# Engineering a nanobody against a bacterial four-helix bundle protein

The target was a bacterial four-helix bundle protein: MQNDKSKFKDEFKRRIYRFALEIIRFIDELPKGNTCKIIGNQLLRSATSIGANIIEASAASSRKDYTNFFNYSLKSANETKFWLALLRDSGKADKDRTNILLKETNEIANILASSILTLKGKR

The starting nanobody, numbered sequentially rather than by an antibody scheme, was: QLQLVESGGGLVQAGGSLRLSCTASGSVYSMGWFRQGPGKEREFVAYISWDGLFTYYADSVKGRFTISRDNAKNTLYLQMNSLKSEDTAVYYCAAYSKGSGNRRVWGKGTRVTVSS

The two are predicted to dock like this:
């Protein structure tokens, strides 16, 4: 029972880490130019913040503090979707590759939202 | 010029298995499989990052198909199990060349026919 929750948390952290690595590869492969540089920097910050906030949650001193880090991670995930959509819709990035990343971001966001509801006792 | 060559297609009975291969002539980053069934648009099947650690599948093939790659051989694989008649299509390998971000290279395709 406790092993199952710990295993899930470890697997989720690894999933977020792999996602962050794929975002870094995606940014490194964007077309050259100022627009992609600026949007890429914003995408990098928001996408890596998803995992960074979950790592900080591990050092939280209260349930409220722990839940706040999950909220920050969720906000970062939603911001990441915005930058990805801009790159796709501006034609700067391949539509199919970007849609794969958008779907993964959505799945991560859904897990974060569900976790927050559980932490608040609303599930 | 980067070229992708698919192989391993053929005729197979429903419930059977096939393994597709795609060999790249040069350096590639992320790769994927797409397919086009009779009278249909080309659709996404599976995606794999260059290091193999990030994979993604279309819902229609999840749990039945497995994408993998061998970077030493510059080769992409698609293991297709529990094949259904709706899996009948021409299967295309796709890859992104180094430094091309938004540009995708396609193979010529390999035909898979699933019979009842």
């Amino acid at each position: 029972m406790q092993n199952d929750k710990s295993k899930f948390k470890d697997e989720f952290k690894r999933r977020i880490y792999r996602f962050a690595l794929e975002i870094i590869r995606f940014i490194d492969e964007l077309p050259k130019g100022n627009t992609c540089k600026i949007i890429g920097n914003q995408l990098l910050r928001s996408a890596t913040s998803i995992g960074a906030n979950i790592i900080e949650a591990s050092a939280a001193s209260s349930r409220k503090d722990y839940t706040n880090f999950f909220n920050y991670s969720l906000k970062s995930a939603n911001e990441t979707k915005f930058w990805l959509a801009l790159l796709r819709d501006s034609g700067k990035a391949d539509k199919d590759r970007t849609n794969i990343l958008l779907k993964e971001t959505n799945e991560i966001a859904n897990i974060l939202a569900s976790s927050i509801l559980t932490l608040k006792g609303k599930r | 010029q980067l070229q992708l060559v698919e192989s391993g297609g053929g005729l197979v009975q429903a419930g059977g298995s096939l393994r597709l291969s795609c060999t790249a002539s040069g350096s590639v980053y992320s790769m994927g499989w797409f397919r086009q069934g009779p009278g249909k648009e080309r659709e996404f099947v599976a995606y794999i990052s260059w290091d193999g650690l990030f994979t993604y599948y279309a819902d229609s093939v999840k749990g039945r198909f497995t994408i993998s790659r061998d970077n030493a051989k510059n080769t992409l694989y698609l293991q297709m199990n529990s094949l259904k008649s709706e899996d009948t299509a021409v299967y295309y390998c796709a890859a992104y060349s180094k430094g091309s971000g938004n540009r995708r290279v396609w193979g010529k395709g390999t035909r898979v026919t699933v019979s009842s």

Every structure and binding outcome described here was computed, and none was measured.

1. The first change, p.Asn102Gln, lengthened a side chain in the binder's CDR3 loop. Asn102 had no assignable contacts, because the starting design could not be placed reliably on the target. The resulting nanobody was predicted to be a far tighter binder and became the current lead. Gln102 hydrogen-bonded to the target's backbone at Phe26 and Asp94, lay against Phe26, Glu29, Leu30 and Ala93, and shared a main-chain hydrogen bond with Glu29. The extra methylene probably brought the amide within reach of the target's backbone.

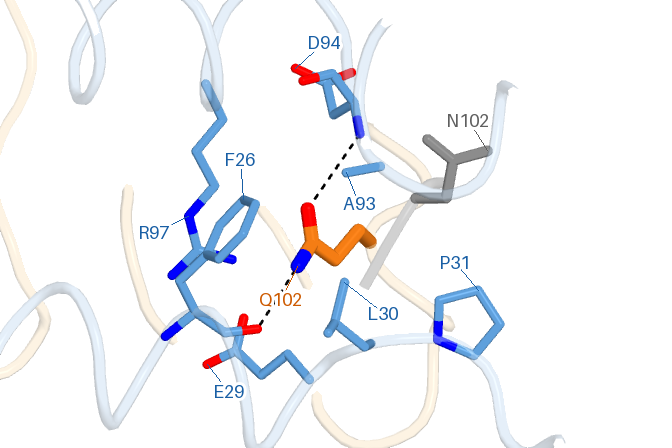
The p.Asn102Gln change near target Phe26, Glu29, Leu30, Ala93 and Asp94, with the old side chain gray, the new one orange and target residues blue. Each close-up shows one of several predicted models, with close polar atoms joined by dashes; only those that persist from model to model count as bonds in the text.

2. In CDR2, p.Ser49Glu replaced a serine that rested against target Arg25. The variant's affinity was estimated to be far lower than that of the current lead, and Ser49 stayed. No dependable binding orientation emerged. Although glutamate can pair with arginine, it may have been too large here, or repelled by nearby target Glu22.

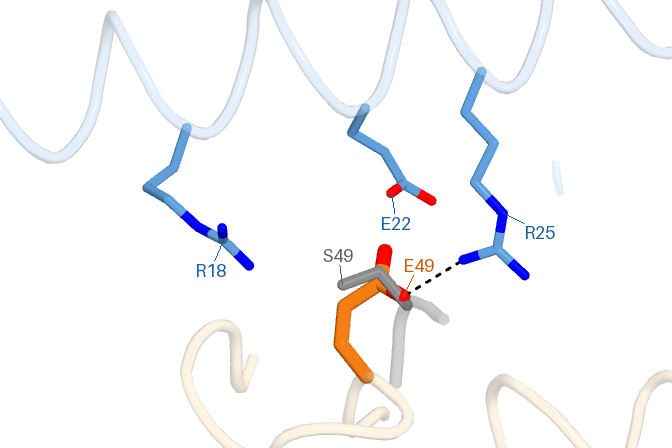
The p.Ser49Glu change near target Arg18, Glu22 and Arg25.

3. The change p.Tyr96Ile removed a CDR3 tyrosine that hydrogen-bonded to target Asp94 and lay against Asp94 and Arg97. The modelled grip on the target loosened greatly, and the change was dropped. Ile96 only grazed target Glu29. Binder Ser30 also lost its hydrogen bond to Arg97, and binder Arg104 its salt bridge and packing with target Asp96, suggesting that the tyrosine supported a wider polar network.

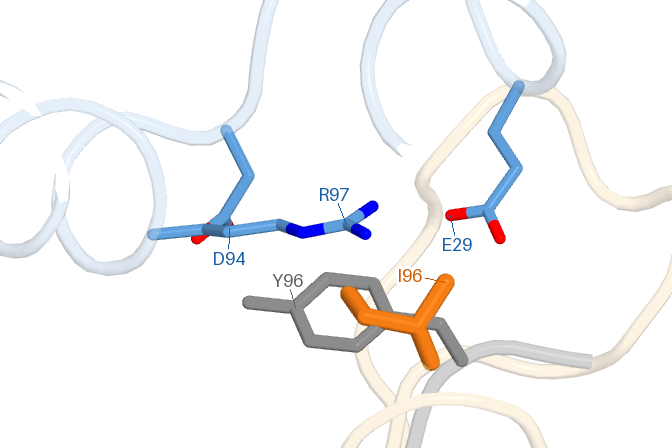
The p.Tyr96Ile change near target Glu29, Asp94 and Arg97.

4. At the edge of CDR2, p.Tyr47Phe took the hydroxyl from a tyrosine that hydrogen-bonded to target Glu22 and Arg97 and pressed against both and Ile100. Once it was introduced, the predicted interaction weakened, so Tyr47 was kept. Phe47 retained only the Ile100 contact, and binder Ser30 lost its bond to Arg97. The hydroxyl appeared to be what engaged the charged residues.

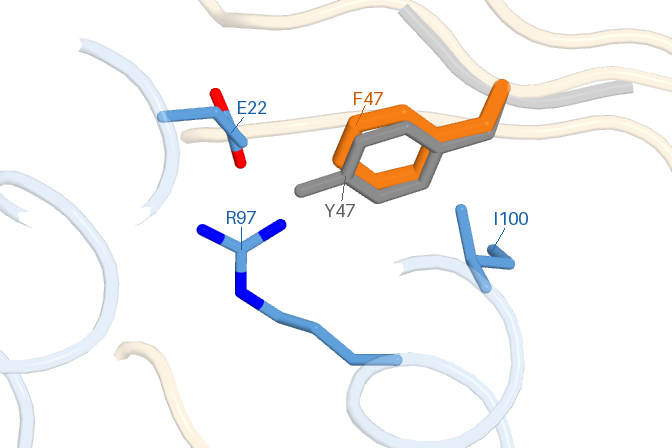
The p.Tyr47Phe change near target Glu22, Arg97 and Ile100.

5. The change p.Ser49Gly removed the small CDR2 side chain that touched target Arg25. Applied to the current lead, it yielded a far tighter predicted binder and was carried forward alongside Gln102. Gly49 itself scarcely reached target Glu22, but binder Ser30 gained a hydrogen bond to that residue, and binder Phe54 gained contact with target Phe19. Extra room or backbone freedom probably let the surrounding residues settle closer.

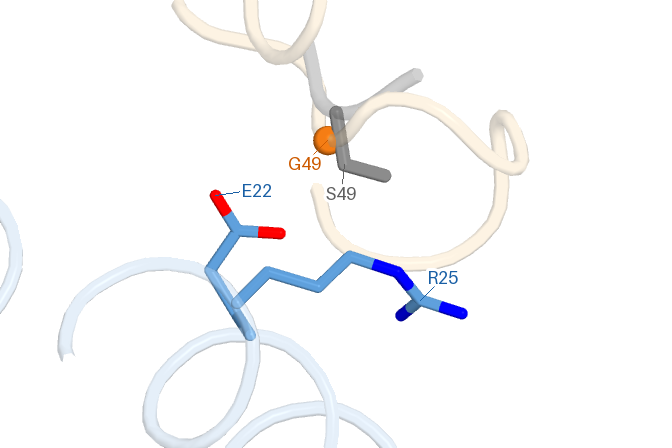
The p.Ser49Gly change near target Glu22 and Arg25.

6. In CDR3, p.Gln102Tyr exchanged an amide for an aromatic ring. In the current lead, Gln102 hydrogen-bonded to target Arg97 and the Phe26 backbone, made a main-chain bond with Glu29, and nestled among Phe26, Glu29, Leu30 and Ala93. Set against that lead, the variant was predicted to bind more weakly and was discarded. Tyr102 touched only target Pro31, although the backbone of binder Gly101 gained a bond to Arg97. The ring seemingly could not fit where glutamine had.

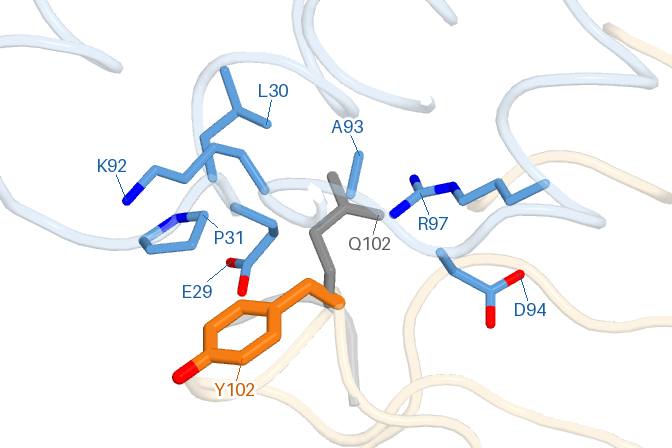
The p.Gln102Tyr change near target Glu29, Leu30, Pro31, Ala93 and Arg97.

7. This trial evaluated p.Tyr29His in CDR1, where the binder's tyrosine leaned on target Glu29. The resulting nanobody was predicted to bind about as tightly as the current lead, which was retained. His29 preserved the contact and added a hydrogen bond to Glu29. Such a bond may bring little net benefit when it merely replaces bonds to water.

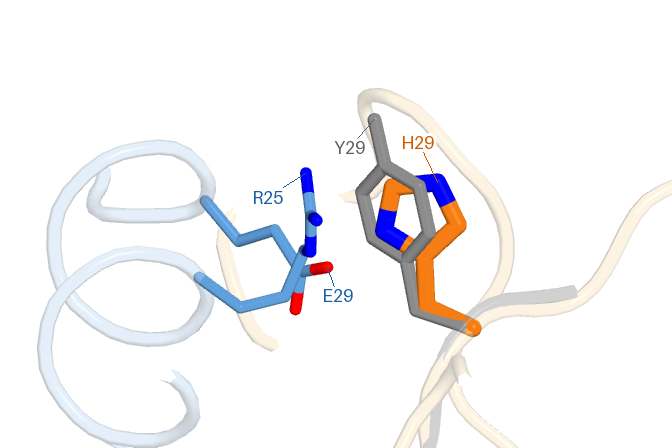
The p.Tyr29His change near target Arg25 and Glu29.

8. The change p.Trp50Gln replaced a CDR2 tryptophan lying against target Arg25. The variant's affinity was estimated to be close to that of the current lead, and it was not adopted. Gln50 only brushed target Glu22 and Arg25. Binder Ser30 lost its bond to Glu22, binder Gln102 lost its Glu29 main-chain bond and Leu30 contact, and binder Asp59 approached the like-charged target Glu107. These apparently unfavorable shifts did not explain the even outcome.

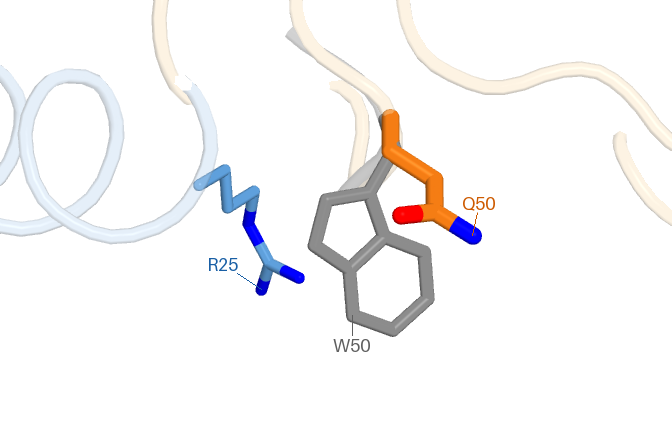
The p.Trp50Gln change near target Arg25.

9. With p.Tyr47Leu, an aliphatic side chain replaced the tyrosine that bonded to target Glu22 and Arg97 and touched Ile100. The computed grip loosened sharply, and Tyr47 stayed. Leucine, like phenylalanine, kept only the Ile100 contact. Its larger penalty suggested that the ring's shape mattered as well as the hydroxyl.

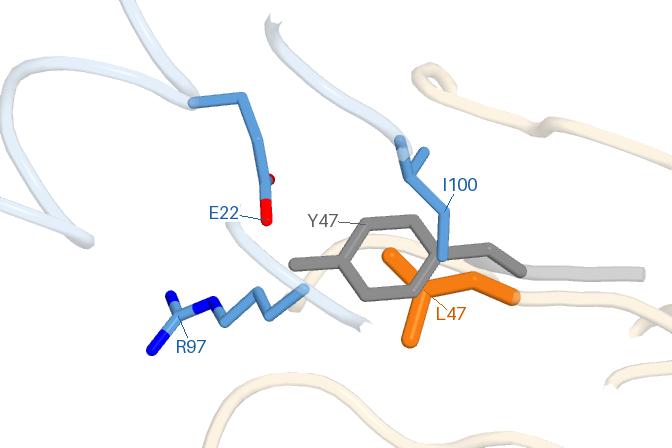
The p.Tyr47Leu change near target Glu22, Arg97 and Ile100.

10. In CDR2, p.Phe54Pro replaced a ring seated against target Phe19, Glu22, Leu101 and Glu104. Once proline was introduced, the predicted interaction weakened greatly, and the change was rejected. The binder could no longer be positioned with confidence. Loss of the aromatic surface was a likely cause, perhaps compounded by proline's constraint on the backbone.

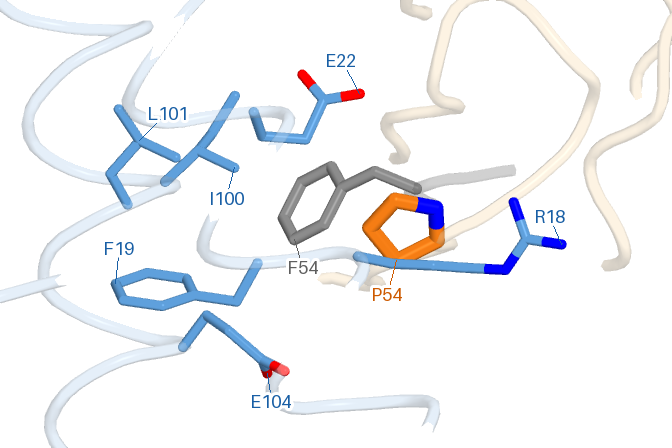
The p.Phe54Pro change near target Phe19, Glu22, Leu101 and Glu104.

11. The change p.Gly101Gln added a side chain to a CDR3 residue that skimmed target Glu29, Leu30 and Pro31. It yielded a binder predicted to be roughly equivalent to the current lead, and Gly101 remained. Gln101 rested on Pro31, a contact probably too peripheral to contribute much.

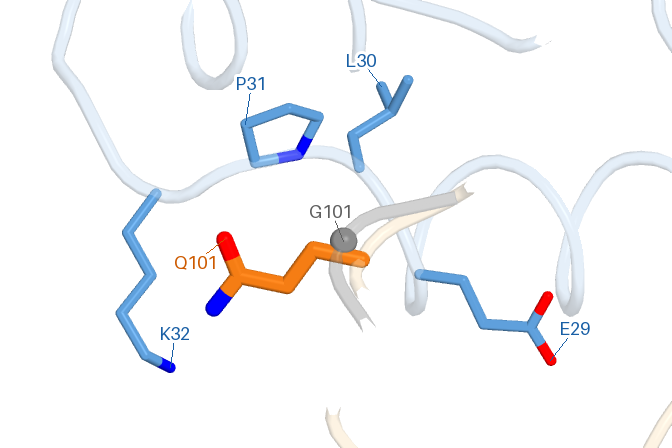
The p.Gly101Gln change near target Glu29, Leu30, Pro31 and Lys32.

12. The change p.Phe54Gly deleted the side chain that met target Phe19, Glu22, Leu101 and Glu104. Compared with the current lead, the variant was predicted to bind far more weakly and was set aside. Gly54 made only glancing contact with target Arg18. Binder Tyr47 lost its packing against Glu22, and binder Tyr56 its hydrogen bond to target Glu107. Target Lys103 gained a salt bridge with binder Asp59 but also lay near the like-charged binder Lys62. The missing ring had probably steadied this whole side of the interface.

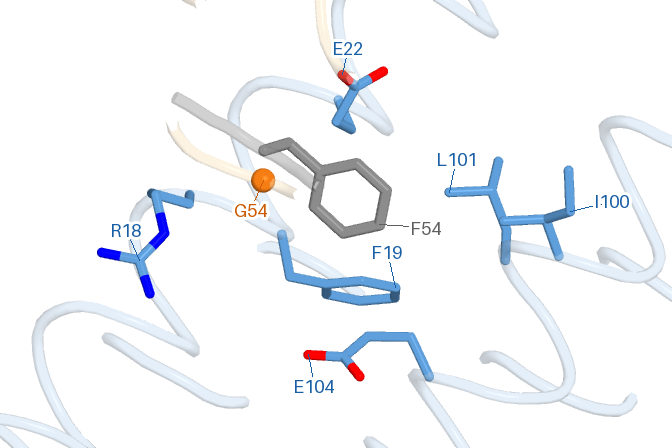
The p.Phe54Gly change near target Arg18, Phe19, Glu22, Leu101 and Glu104.

13. Under evaluation next was p.Trp50Arg, which placed a positive charge where tryptophan touched target Arg25. The resulting binder was modelled as about as tight as the current lead, so Trp50 was kept. Arg50 still contacted Arg25 and formed a salt bridge with target Glu29. That gain may have been offset by repulsion between the arginines and by lost hydrogen bonds, from binder Ser30 to target Glu22 and from the binder's Gln102 main chain to Glu29.

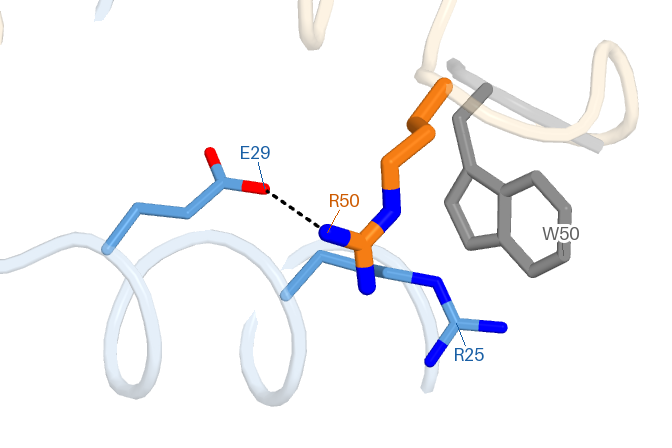
The p.Trp50Arg change near target Arg25 and Glu29.

14. With p.Phe54Arg, a long cationic side chain replaced the ring lying among target Phe19, Glu22, Leu101 and Glu104. Affinity was estimated to be far lower than that of the current lead, and the change was dropped. No reliable complex was obtained. The neighboring glutamates apparently could not compensate for placing a charge beside the hydrophobic Phe19 and Leu101.

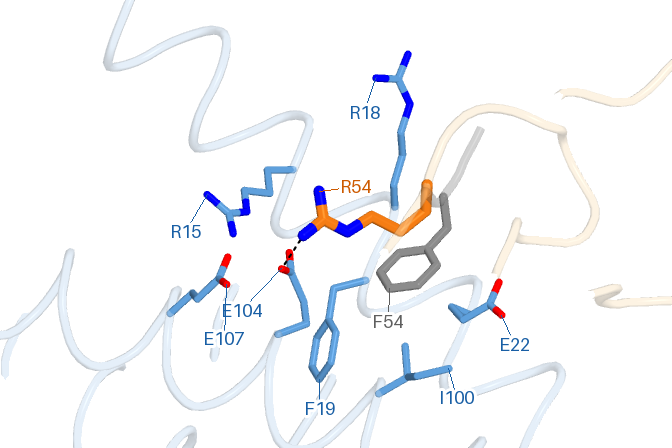
The p.Phe54Arg change near target Arg18, Phe19, Glu22 and Glu104.

15. In CDR1, p.Tyr29Ser shortened the side chain that leaned on target Glu29. The predicted grip tightened, and the variant became the current lead. Ser29 hydrogen-bonded to Glu29, while binder Lys98 came near the like-charged target Arg25. Histidine had also bonded to Glu29 without benefit, so serine's advantage may have lain in making the bond with less bulk.

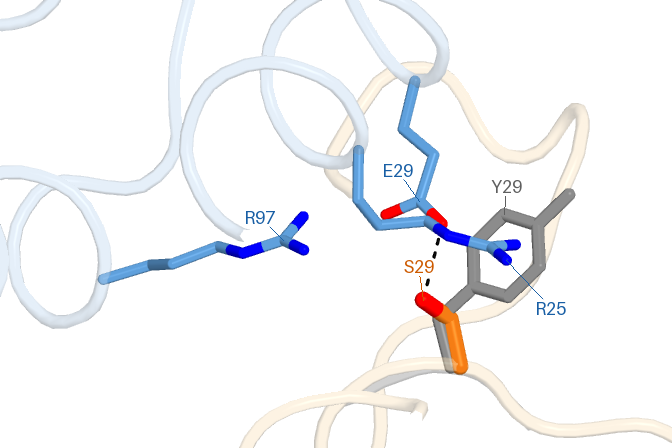
The p.Tyr29Ser change near target Arg25, Glu29 and Arg97.

16. The change p.Phe54Tyr added a hydroxyl to the ring contacting target Phe19, Glu22, Leu101 and Glu104. Once it was introduced, the computed interaction weakened, and Phe54 was retained. Tyr54 kept Phe19, Glu22 and Glu104 as partners and gained target Arg18, but lost Leu101. The polar group probably displaced the ring from the hydrophobic part of the site.

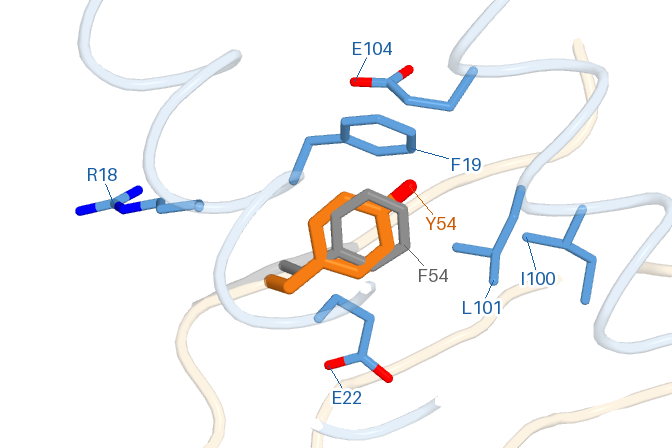
The p.Phe54Tyr change near target Arg18, Phe19, Glu22, Leu101 and Glu104.

The best design overall combined p.Tyr29Ser, p.Ser49Gly and p.Asn102Gln. It had a confidently modelled interface and was predicted to bind far more tightly than the starting nanobody.

Its sequence was: QLQLVESGGGLVQAGGSLRLSCTASGSVSSMGWFRQGPGKEREFVAYIGWDGLFTYYADSVKGRFTISRDNAKNTLYLQMNSLKSEDTAVYYCAAYSKGSGQRRVWGKGTRVTVSS

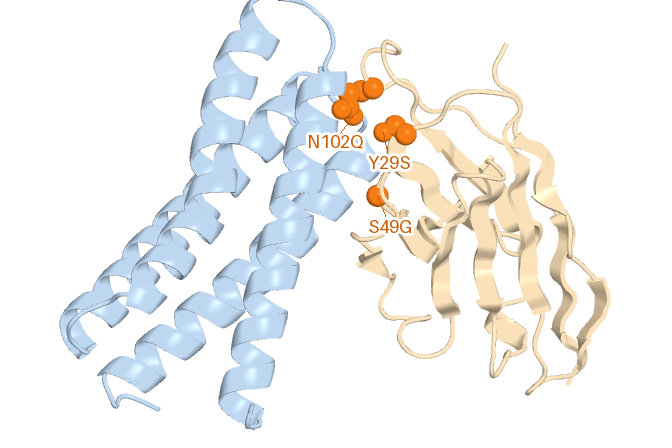
The final complex, with the target pale blue, the binder pale orange and the side chains that differ from the start as orange spheres.

The predictions favored a binder that met the target's helices with well-fitted aromatic residues. Binder position 54 did best with phenylalanine against target Phe19 and Leu101. Tyrosine was preferred at position 47, bonding to target Glu22 and Arg97, and at position 96, bonding to target Asp94. Position 102 favored glutamine, whose amide reached the target's backbone at Phe26. Small residues were favored elsewhere: glycine at 49, and serine at 29 facing target Glu29.

The final model also linked binder Ser30 to target Glu22 and Arg97, binder Tyr56 to the target helix from Ile100 to Glu107, binder Arg42 to target Asp96, and binder Arg104 to target Asp94 and Asp96, although these positions were never varied. Binder positions 50 and 101 tolerated the changes tried, without predicted gain. The predictions argued against glutamate at 49, tyrosine at 102, nonpolar substitutes for Tyr47 or Tyr96, and any of the tested replacements for Phe54, especially those lacking an aromatic ring.